User: The target is a DinB family protein from Planktothrix agardhii.

Target sequence: MTHPLIAHFQLLARYNALANQRIYSACAELTDAERKQIRPAFFKSIHNTLNHIMVGDRLWMNRFSCDEMTSTGLDTILYEDFDQLWQNRQIEDTKIEDFFQHLDEIKFD

Starting nanobody sequence: EVQLVESGGGVVQPGGSLRLSCVASRITISNRFMAWYRQTPGNQRDWLATIISKGRTLYADSVKGRFTVSRDNAKNTVYLQMNSLRPEDTALYYCRDYEDGYWGQGTLVTVSS

Structure prediction before any mutation:
Amino acid sequence: MTHPLIAHFQLLARYNALANQRIYSACAELTDAERKQIRPAFFKSIHNTLNHIMVGDRLWMNRFSCDEMTSTGLDTILYEDFDQLWQNRQIEDTKIEDFFQHLDEIKFD
Amino acid sequence: EVQLVESGGGVVQPGGSLRLSCVASRITISNRFMAWYRQTPGNQRDWLATIISKGRTLYADSVKGRFTVSRDNAKNTVYLQMNSLRPEDTALYYCRDYEDGYWGQGTLVTVSS
Repeated sequence: MTHPLIAHFQLLARYNALANQRIYSACAELTDAERKQIRPAFFKSIHNTLNHIMVGDRLWMNRFSCDEMTSTGLDTILYEDFDQLWQNRQIEDTKIEDFFQHLDEIKFD
Repeated sequence: EVQLVESGGGVVQPGGSLRLSCVASRITISNRFMAWYRQTPGNQRDWLATIISKGRTLYADSVKGRFTVSRDNAKNTVYLQMNSLRPEDTALYYCRDYEDGYWGQGTLVTVSS
């Protein structure tokens, strides 16, 4: 009963959730100072990059029209505490998965 | 085919404890991310806890300090120890293989006076 396009996004949402847990579990091996160390990277640190990805996912899920910004004011740090960031990553990924499950329940003909 | 079978649900008074079990077959869980969810009627499943490949655990704020996830690799089983149970913990509890997305059928927990 699931439309092939919806099934594809459901698979991507599951992969996204698993990949995030693997990335965060690897980042947990670092100290907080190491995660926040300034590096020659676009978002400066591992911690900032993880926050940026979360900001982007939330904007997408909230359907905001932020898509024309050339440089994101999206370098906002949502969570300074890594354990809070990780907990909220899990919550966000659960919401993303549920969104595509709800789309499946709305039948497309 | 893979099966996850939850058990240990039941009726308990507020402040009580229950231990849920999730026995896996046709997969080995020892290096897998495994998770617990719960669902109340008319709502989506809420994430509760995850145990990752190295045994590190992660909890939702609503259950942190009261619930403990663990596993026994010899029995291919994941546990959820639930203490200080509250009426709002009444739900159908599901185990999930996070890596391949398999769900169990759920075990009912009812917390009532």

Advisor: All structures here are computed models of target and binder, and all binding outcomes are predictions, not measurements.

User: Round 1 makes p.Thr50Tyr and p.Arg56Tyr in the binder's CDR2. What happens?

Advisor: Thr50 grazes target Gln90, while Arg56 forms a salt bridge with target Asp83 and rests against Trp86. The pair is predicted to weaken binding greatly. No reliable pose emerges to show which edit is responsible, and the starting design remains the incumbent.

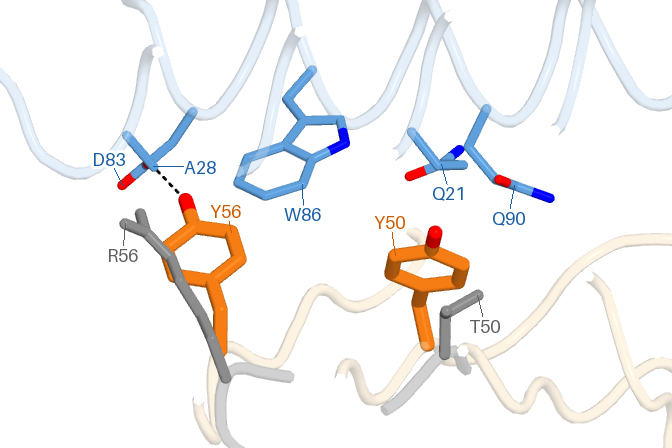
Edits p.Thr50Tyr and p.Arg56Tyr, with old side chains gray, new ones orange, and target residues including Asp83, Trp86 and Gln90 blue. Throughout, dashed lines are the polar contacts of just the one model drawn; the discussion ignores those that don't recur across predictions.

User: What about round 2, p.Phe33Pro in CDR1 with p.Glu99Thr in CDR3?

Advisor: Phe33 lies against target Gln21 and Arg22; Glu99 touches target Leu18 and pairs with Arg22. This variant is a better predicted binder and becomes the incumbent. The pose shifts: Pro33 and binder Ile52 meet target Ser25, Thr99 skims Arg22, and binder Arg56 hydrogen-bonds to the target's Ala28 backbone. Less bulk at 33 may let CDR2 settle against this helix, though neither edit is tested alone.

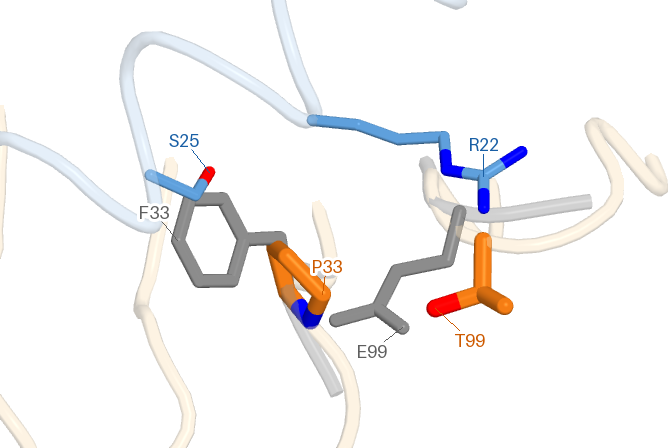
Edits p.Phe33Pro and p.Glu99Thr near target Arg22 and Ser25, with the old binder overlaid on the new pose.

User: Round 3 tries p.Arg56Asp.

Advisor: Arg56 now contacts target Ala28, Phe82 and Asp83, with the target's positive Arg35 nearby. The variant scores far below the incumbent and has no dependable pose. Aspartate probably replaces attraction to Asp83 with repulsion.

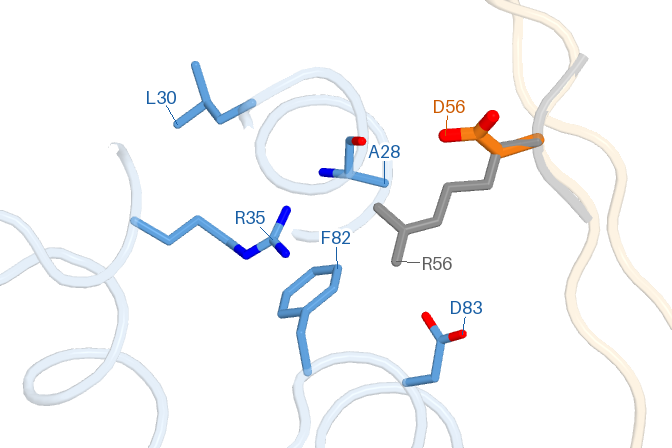
Edit p.Arg56Asp on the earlier pose, near target Ala28, Arg35 and Asp83.

User: And p.Asp97Tyr in CDR3, for round 4?

Advisor: Binder Asp97 only brushes target Leu18. Replacing it is predicted to diminish binding. Tyrosine finds no stable partner, and binder Pro33 and Ile52 lose target Ser25, despite gains elsewhere. The effect may be indirect, through the loop's shape.

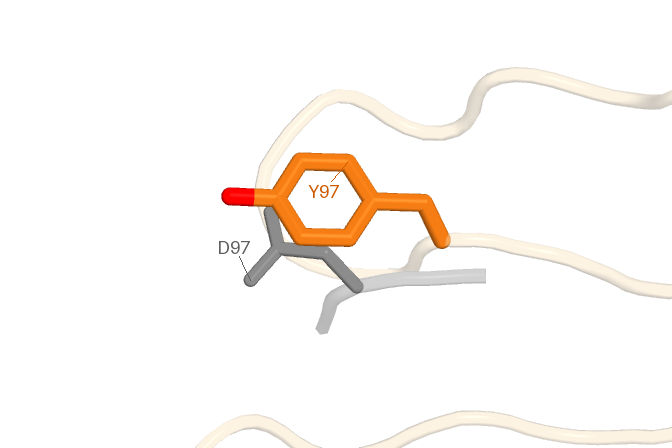
Edit p.Asp97Tyr, with no target residue close enough to draw.

User: Round 5 combines p.Lys54Phe in CDR2 with p.Tyr98Gln in CDR3.

Advisor: Lys54 leans on target Glu29, and Tyr98 sits against target Gln21 while hydrogen-bonding to Gln90. The variant is predicted to bind much more weakly and cannot be placed reliably. Losing the charge, the aromatic ring or both could explain this.

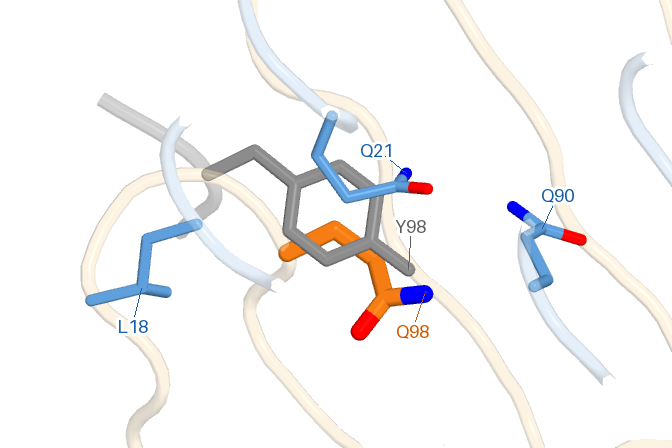
Edit p.Tyr98Gln beside target Leu18, Gln21 and Gln90.

User: How do p.Leu58Lys and p.Tyr59Phe, both in CDR2, fare in round 6?

Advisor: Leu58 nestles among target Asp83, Trp86 and Gln87, and Tyr59's backbone hydrogen-bonds to Gln87. The result is a far poorer predicted binder, with no settled pose. Phenylalanine could keep a backbone bond, so the likelier cause is a charge against the nonpolar face of Trp86.

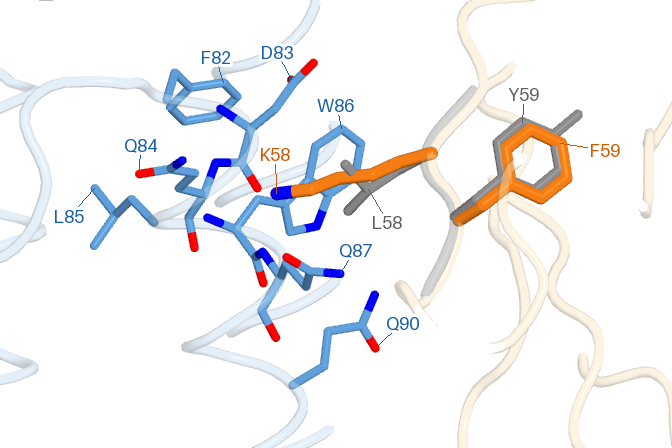
Edits p.Leu58Lys and p.Tyr59Phe on the earlier pose, near target Asp83, Trp86 and Gln87.

User: Round 7 is p.Arg56Asn.

Advisor: Arg56 links the target's Ala28 backbone and Asp83. Asparagine is predicted to weaken binding. It only grazes Ala28, and binder Pro33 loses target Ser25. A short, neutral side chain presumably gives up the attraction to Asp83 without adding repulsion, making it less damaging than aspartate.

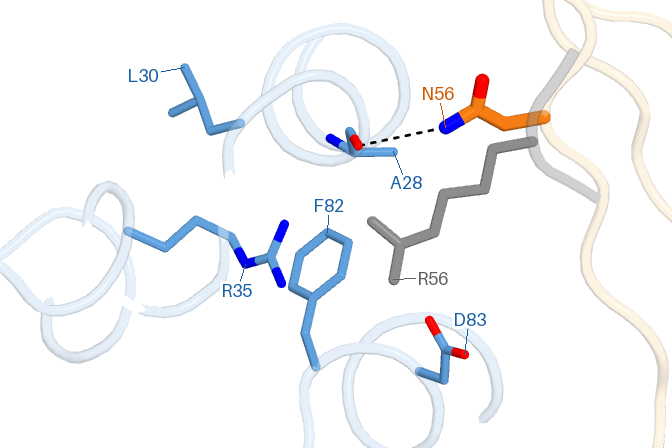
Edit p.Arg56Asn among target Ala28, Phe82 and Asp83.

User: What follows from p.Arg56Leu with p.Asp97Leu in round 8?

Advisor: Arg56 holds its salt bridge to target Asp83, while Asp97 lightly touches target Leu18. Together the edits score far below the incumbent, leaving the pose unresolved. Leucine cannot replace arginine's polar bonds, but either edit may contribute.

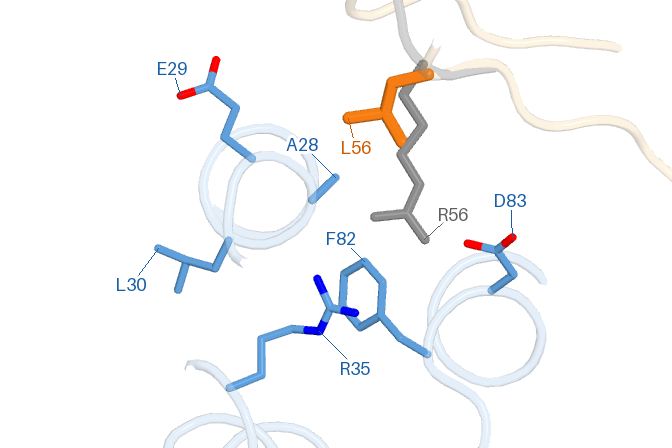
Edit p.Arg56Leu on the earlier pose, beside target Ala28, Phe82 and Asp83.

User: Round 9 pairs p.Pro33Tyr with p.Tyr98Leu.

Advisor: Pro33 touches target Ser25, and Tyr98 engages target Gln21 and Gln90. These edits are predicted to diminish binding sharply, and no trustworthy pose remains. Renewed bulk at 33 may crowd the helix, while leucine at 98 lacks a hydrogen-bonding side chain.

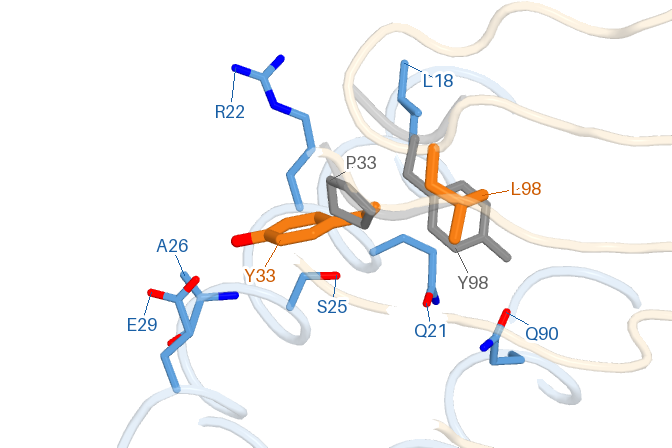
Edits p.Pro33Tyr and p.Tyr98Leu on the earlier pose, near target Gln21, Ser25 and Gln90.

User: And round 10, p.Ile52Leu with p.Lys54Gly in CDR2?

Advisor: Ile52 fits against target Ser25, Ala28 and Trp86, and Lys54 against target Glu29. The variant is a much poorer predicted binder whose placement is uncertain. Leucine's different branching might fit badly between the helices, or glycine might loosen the loop.

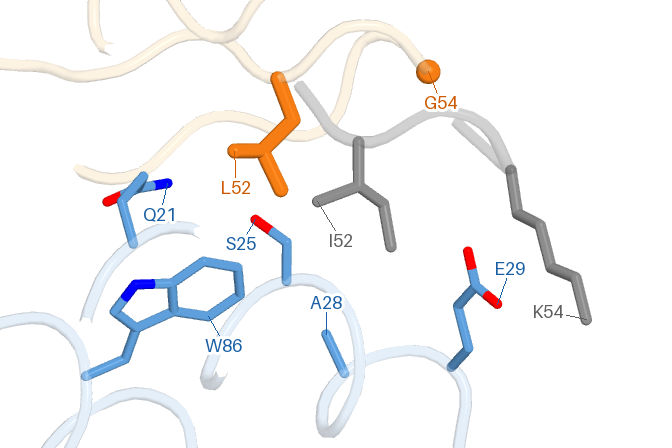
Edits p.Ile52Leu and p.Lys54Gly near target Ser25, Ala28, Glu29 and Trp86.

User: Round 11 tries p.Pro33Gly.

Advisor: Pro33 rests on target Ser25. Glycine is predicted to strengthen binding, so it joins the incumbent. Gly33 makes no lasting contact itself, but binder Tyr98 now presses against target Gln90, and binder Arg96 pairs with target Glu97, although near the target's Arg14. Removing the side chain seems to give other residues room to fit.

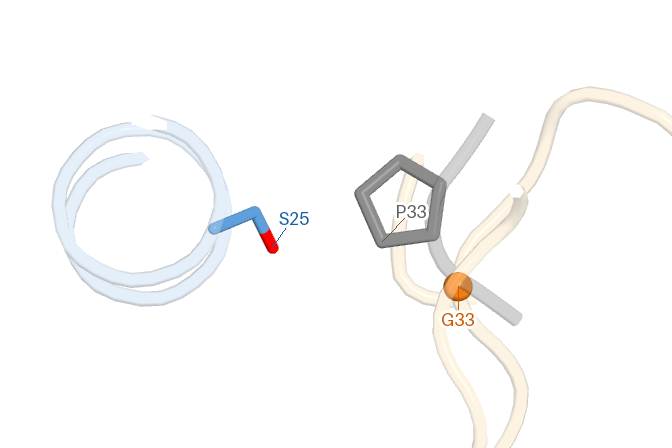
Edit p.Pro33Gly beside target Ser25.

User: What do p.Arg56Ala and, in CDR3, p.Asp100Tyr do in round 12?

Advisor: Arg56 contacts target Ala28, Asp83 and Trp86, and Asp100's backbone hydrogen-bonds to target Arg14. The variant is predicted to bind far more weakly, without a credible pose. Losing arginine's charge is a plausible cause, though the effect of Tyr100 cannot be separated.

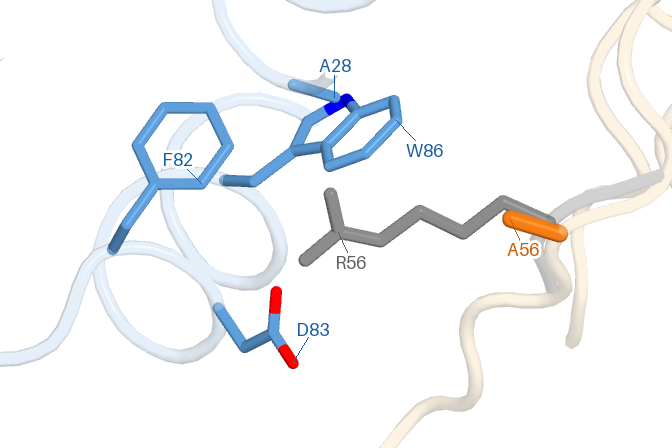
Edit p.Arg56Ala on the earlier pose, near target Ala28, Asp83 and Trp86.

User: Round 13 makes p.Leu58Ile and, in CDR3, p.Gly101Glu.

Advisor: Leu58 touches target Asp83, Trp86 and Gln87; Gly101 skims target Arg14 and Leu18. This pair scores below the incumbent. Glu101 gains a salt bridge to target Arg22, but Ile58 loses Asp83 and the pose shifts. Binder Gln44, Trp47 and Thr50 lose contacts with target Asp98, Gln87 and Gln90, respectively, which may outweigh the gains.

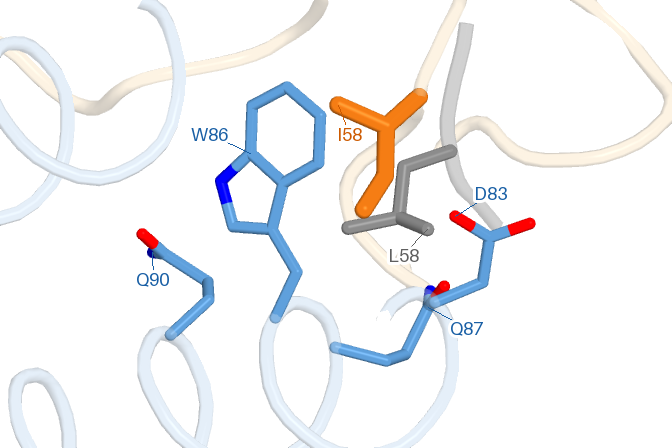
Edit p.Leu58Ile among target Asp83, Trp86 and Gln87.

User: What about p.Arg56Tyr alone, in round 14?

Advisor: Arg56 bonds to target Ala28 and Asp83 and lies along Trp86. Tyrosine is predicted to weaken binding severely, with no reliable pose. A bulky neutral ring apparently cannot stand in for a flexible, positive side chain here.

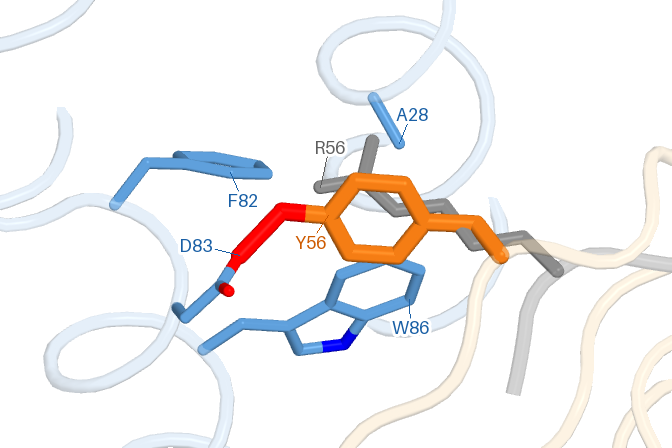
Edit p.Arg56Tyr near target Ala28, Phe82, Asp83 and Trp86.

User: Round 15 combines p.Lys54Ser and p.Arg56Lys.

Advisor: Lys54 and Arg56 form salt bridges with target Glu29 and Asp83, respectively. Predicted binding is about unchanged, and the incumbent stays. Ser54 hydrogen-bonds to Glu29, while Lys56 merely brushes target Ala28. A polar residue at 54 and a positive charge at 56 may suffice, even without direct salt bridges.

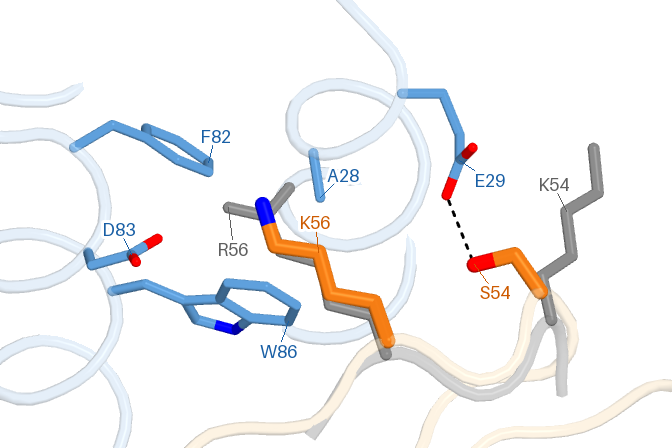
Edits p.Lys54Ser and p.Arg56Lys beside target Ala28, Glu29 and Asp83.

User: And p.Leu58Phe with p.Asp100Pro, in round 16?

Advisor: Leu58 sits against target Trp86 and its neighbors, and Asp100's backbone bonds to target Arg14. The variant scores far below the incumbent and has no clear placement. Phenylalanine may be too large, or proline may distort CDR3.

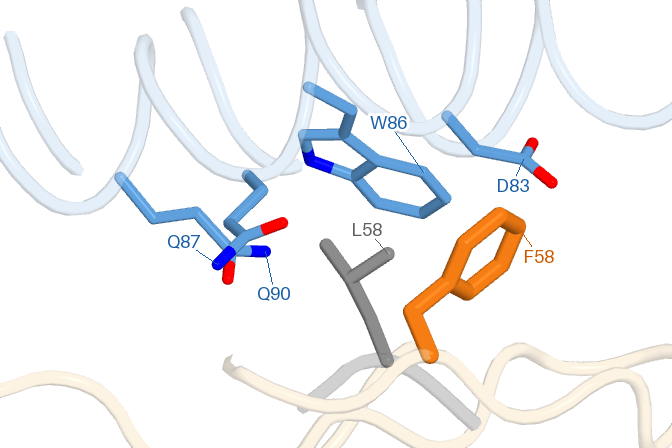
Edit p.Leu58Phe near target Asp83, Trp86, Gln87 and Gln90.

User: Round 17 makes p.Tyr59Gly and, in CDR3, p.Arg96Gln.

Advisor: Tyr59's backbone bonds to target Gln87, while Arg96 pairs with target Glu97 but lies near the target's positive Arg14. The edits are predicted to boost binding, and both enter the incumbent. Gly59 only grazes Gln87, but Gln96 and binder Tyr37 hydrogen-bond to target Gln21, and binder Asp61 to target Gln84. Binder Thr50 and Asp100 lose hydrogen bonds to target Gln90 and Arg14. Relief of charge repulsion may help, though neither edit can be credited alone.

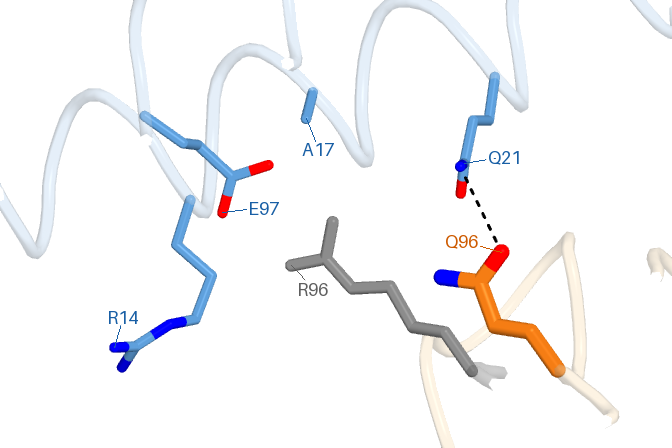
Edit p.Arg96Gln among target Arg14, Gln21 and Glu97.

User: Which design comes out best overall?

Advisor: The round 17 design, carrying p.Phe33Gly, p.Tyr59Gly, p.Arg96Gln and p.Glu99Thr. It is predicted to bind much more tightly than the start, with moderate confidence in its modeled interface.

Final sequence: EVQLVESGGGVVQPGGSLRLSCVASRITISNRGMAWYRQTPGNQRDWLATIISKGRTLGADSVKGRFTVSRDNAKNTVYLQMNSLRPEDTALYYCQDYTDGYWGQGTLVTVSS

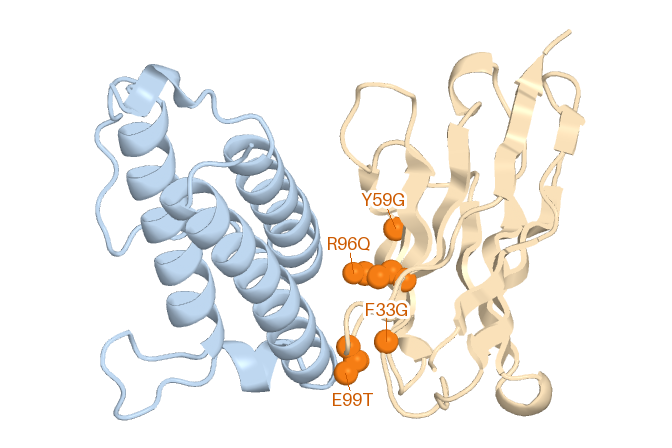
The whole final complex, with target pale blue, binder pale orange and side chains that differ from the start as orange spheres.

User: What does this target want from a binder?

Advisor: The predictions favor a CDR2 with aliphatic Ile52 and Leu58 against target Trp86, a polar residue at 54 facing target Glu29, and a long, positive side chain at 56 near target Asp83. They also favor a tiny residue at binder position 33. In CDR3, the favored design has neutral Gln96 bonding to target Gln21, aromatic Tyr98 spanning target Gln21, Trp86 and Gln90, and Thr99 and acidic Asp100 meeting target Arg22. Framework Tyr37, Gln44, Trp47 and Asp61 add contacts, though no edit tests them.

The clearest things to avoid are an acidic or neutral residue at binder position 56 and tyrosine at 97. Bulk at 33 and replacements for Ile52, Leu58 or Tyr98 also look unfavorable in the predictions, although that evidence comes from paired edits.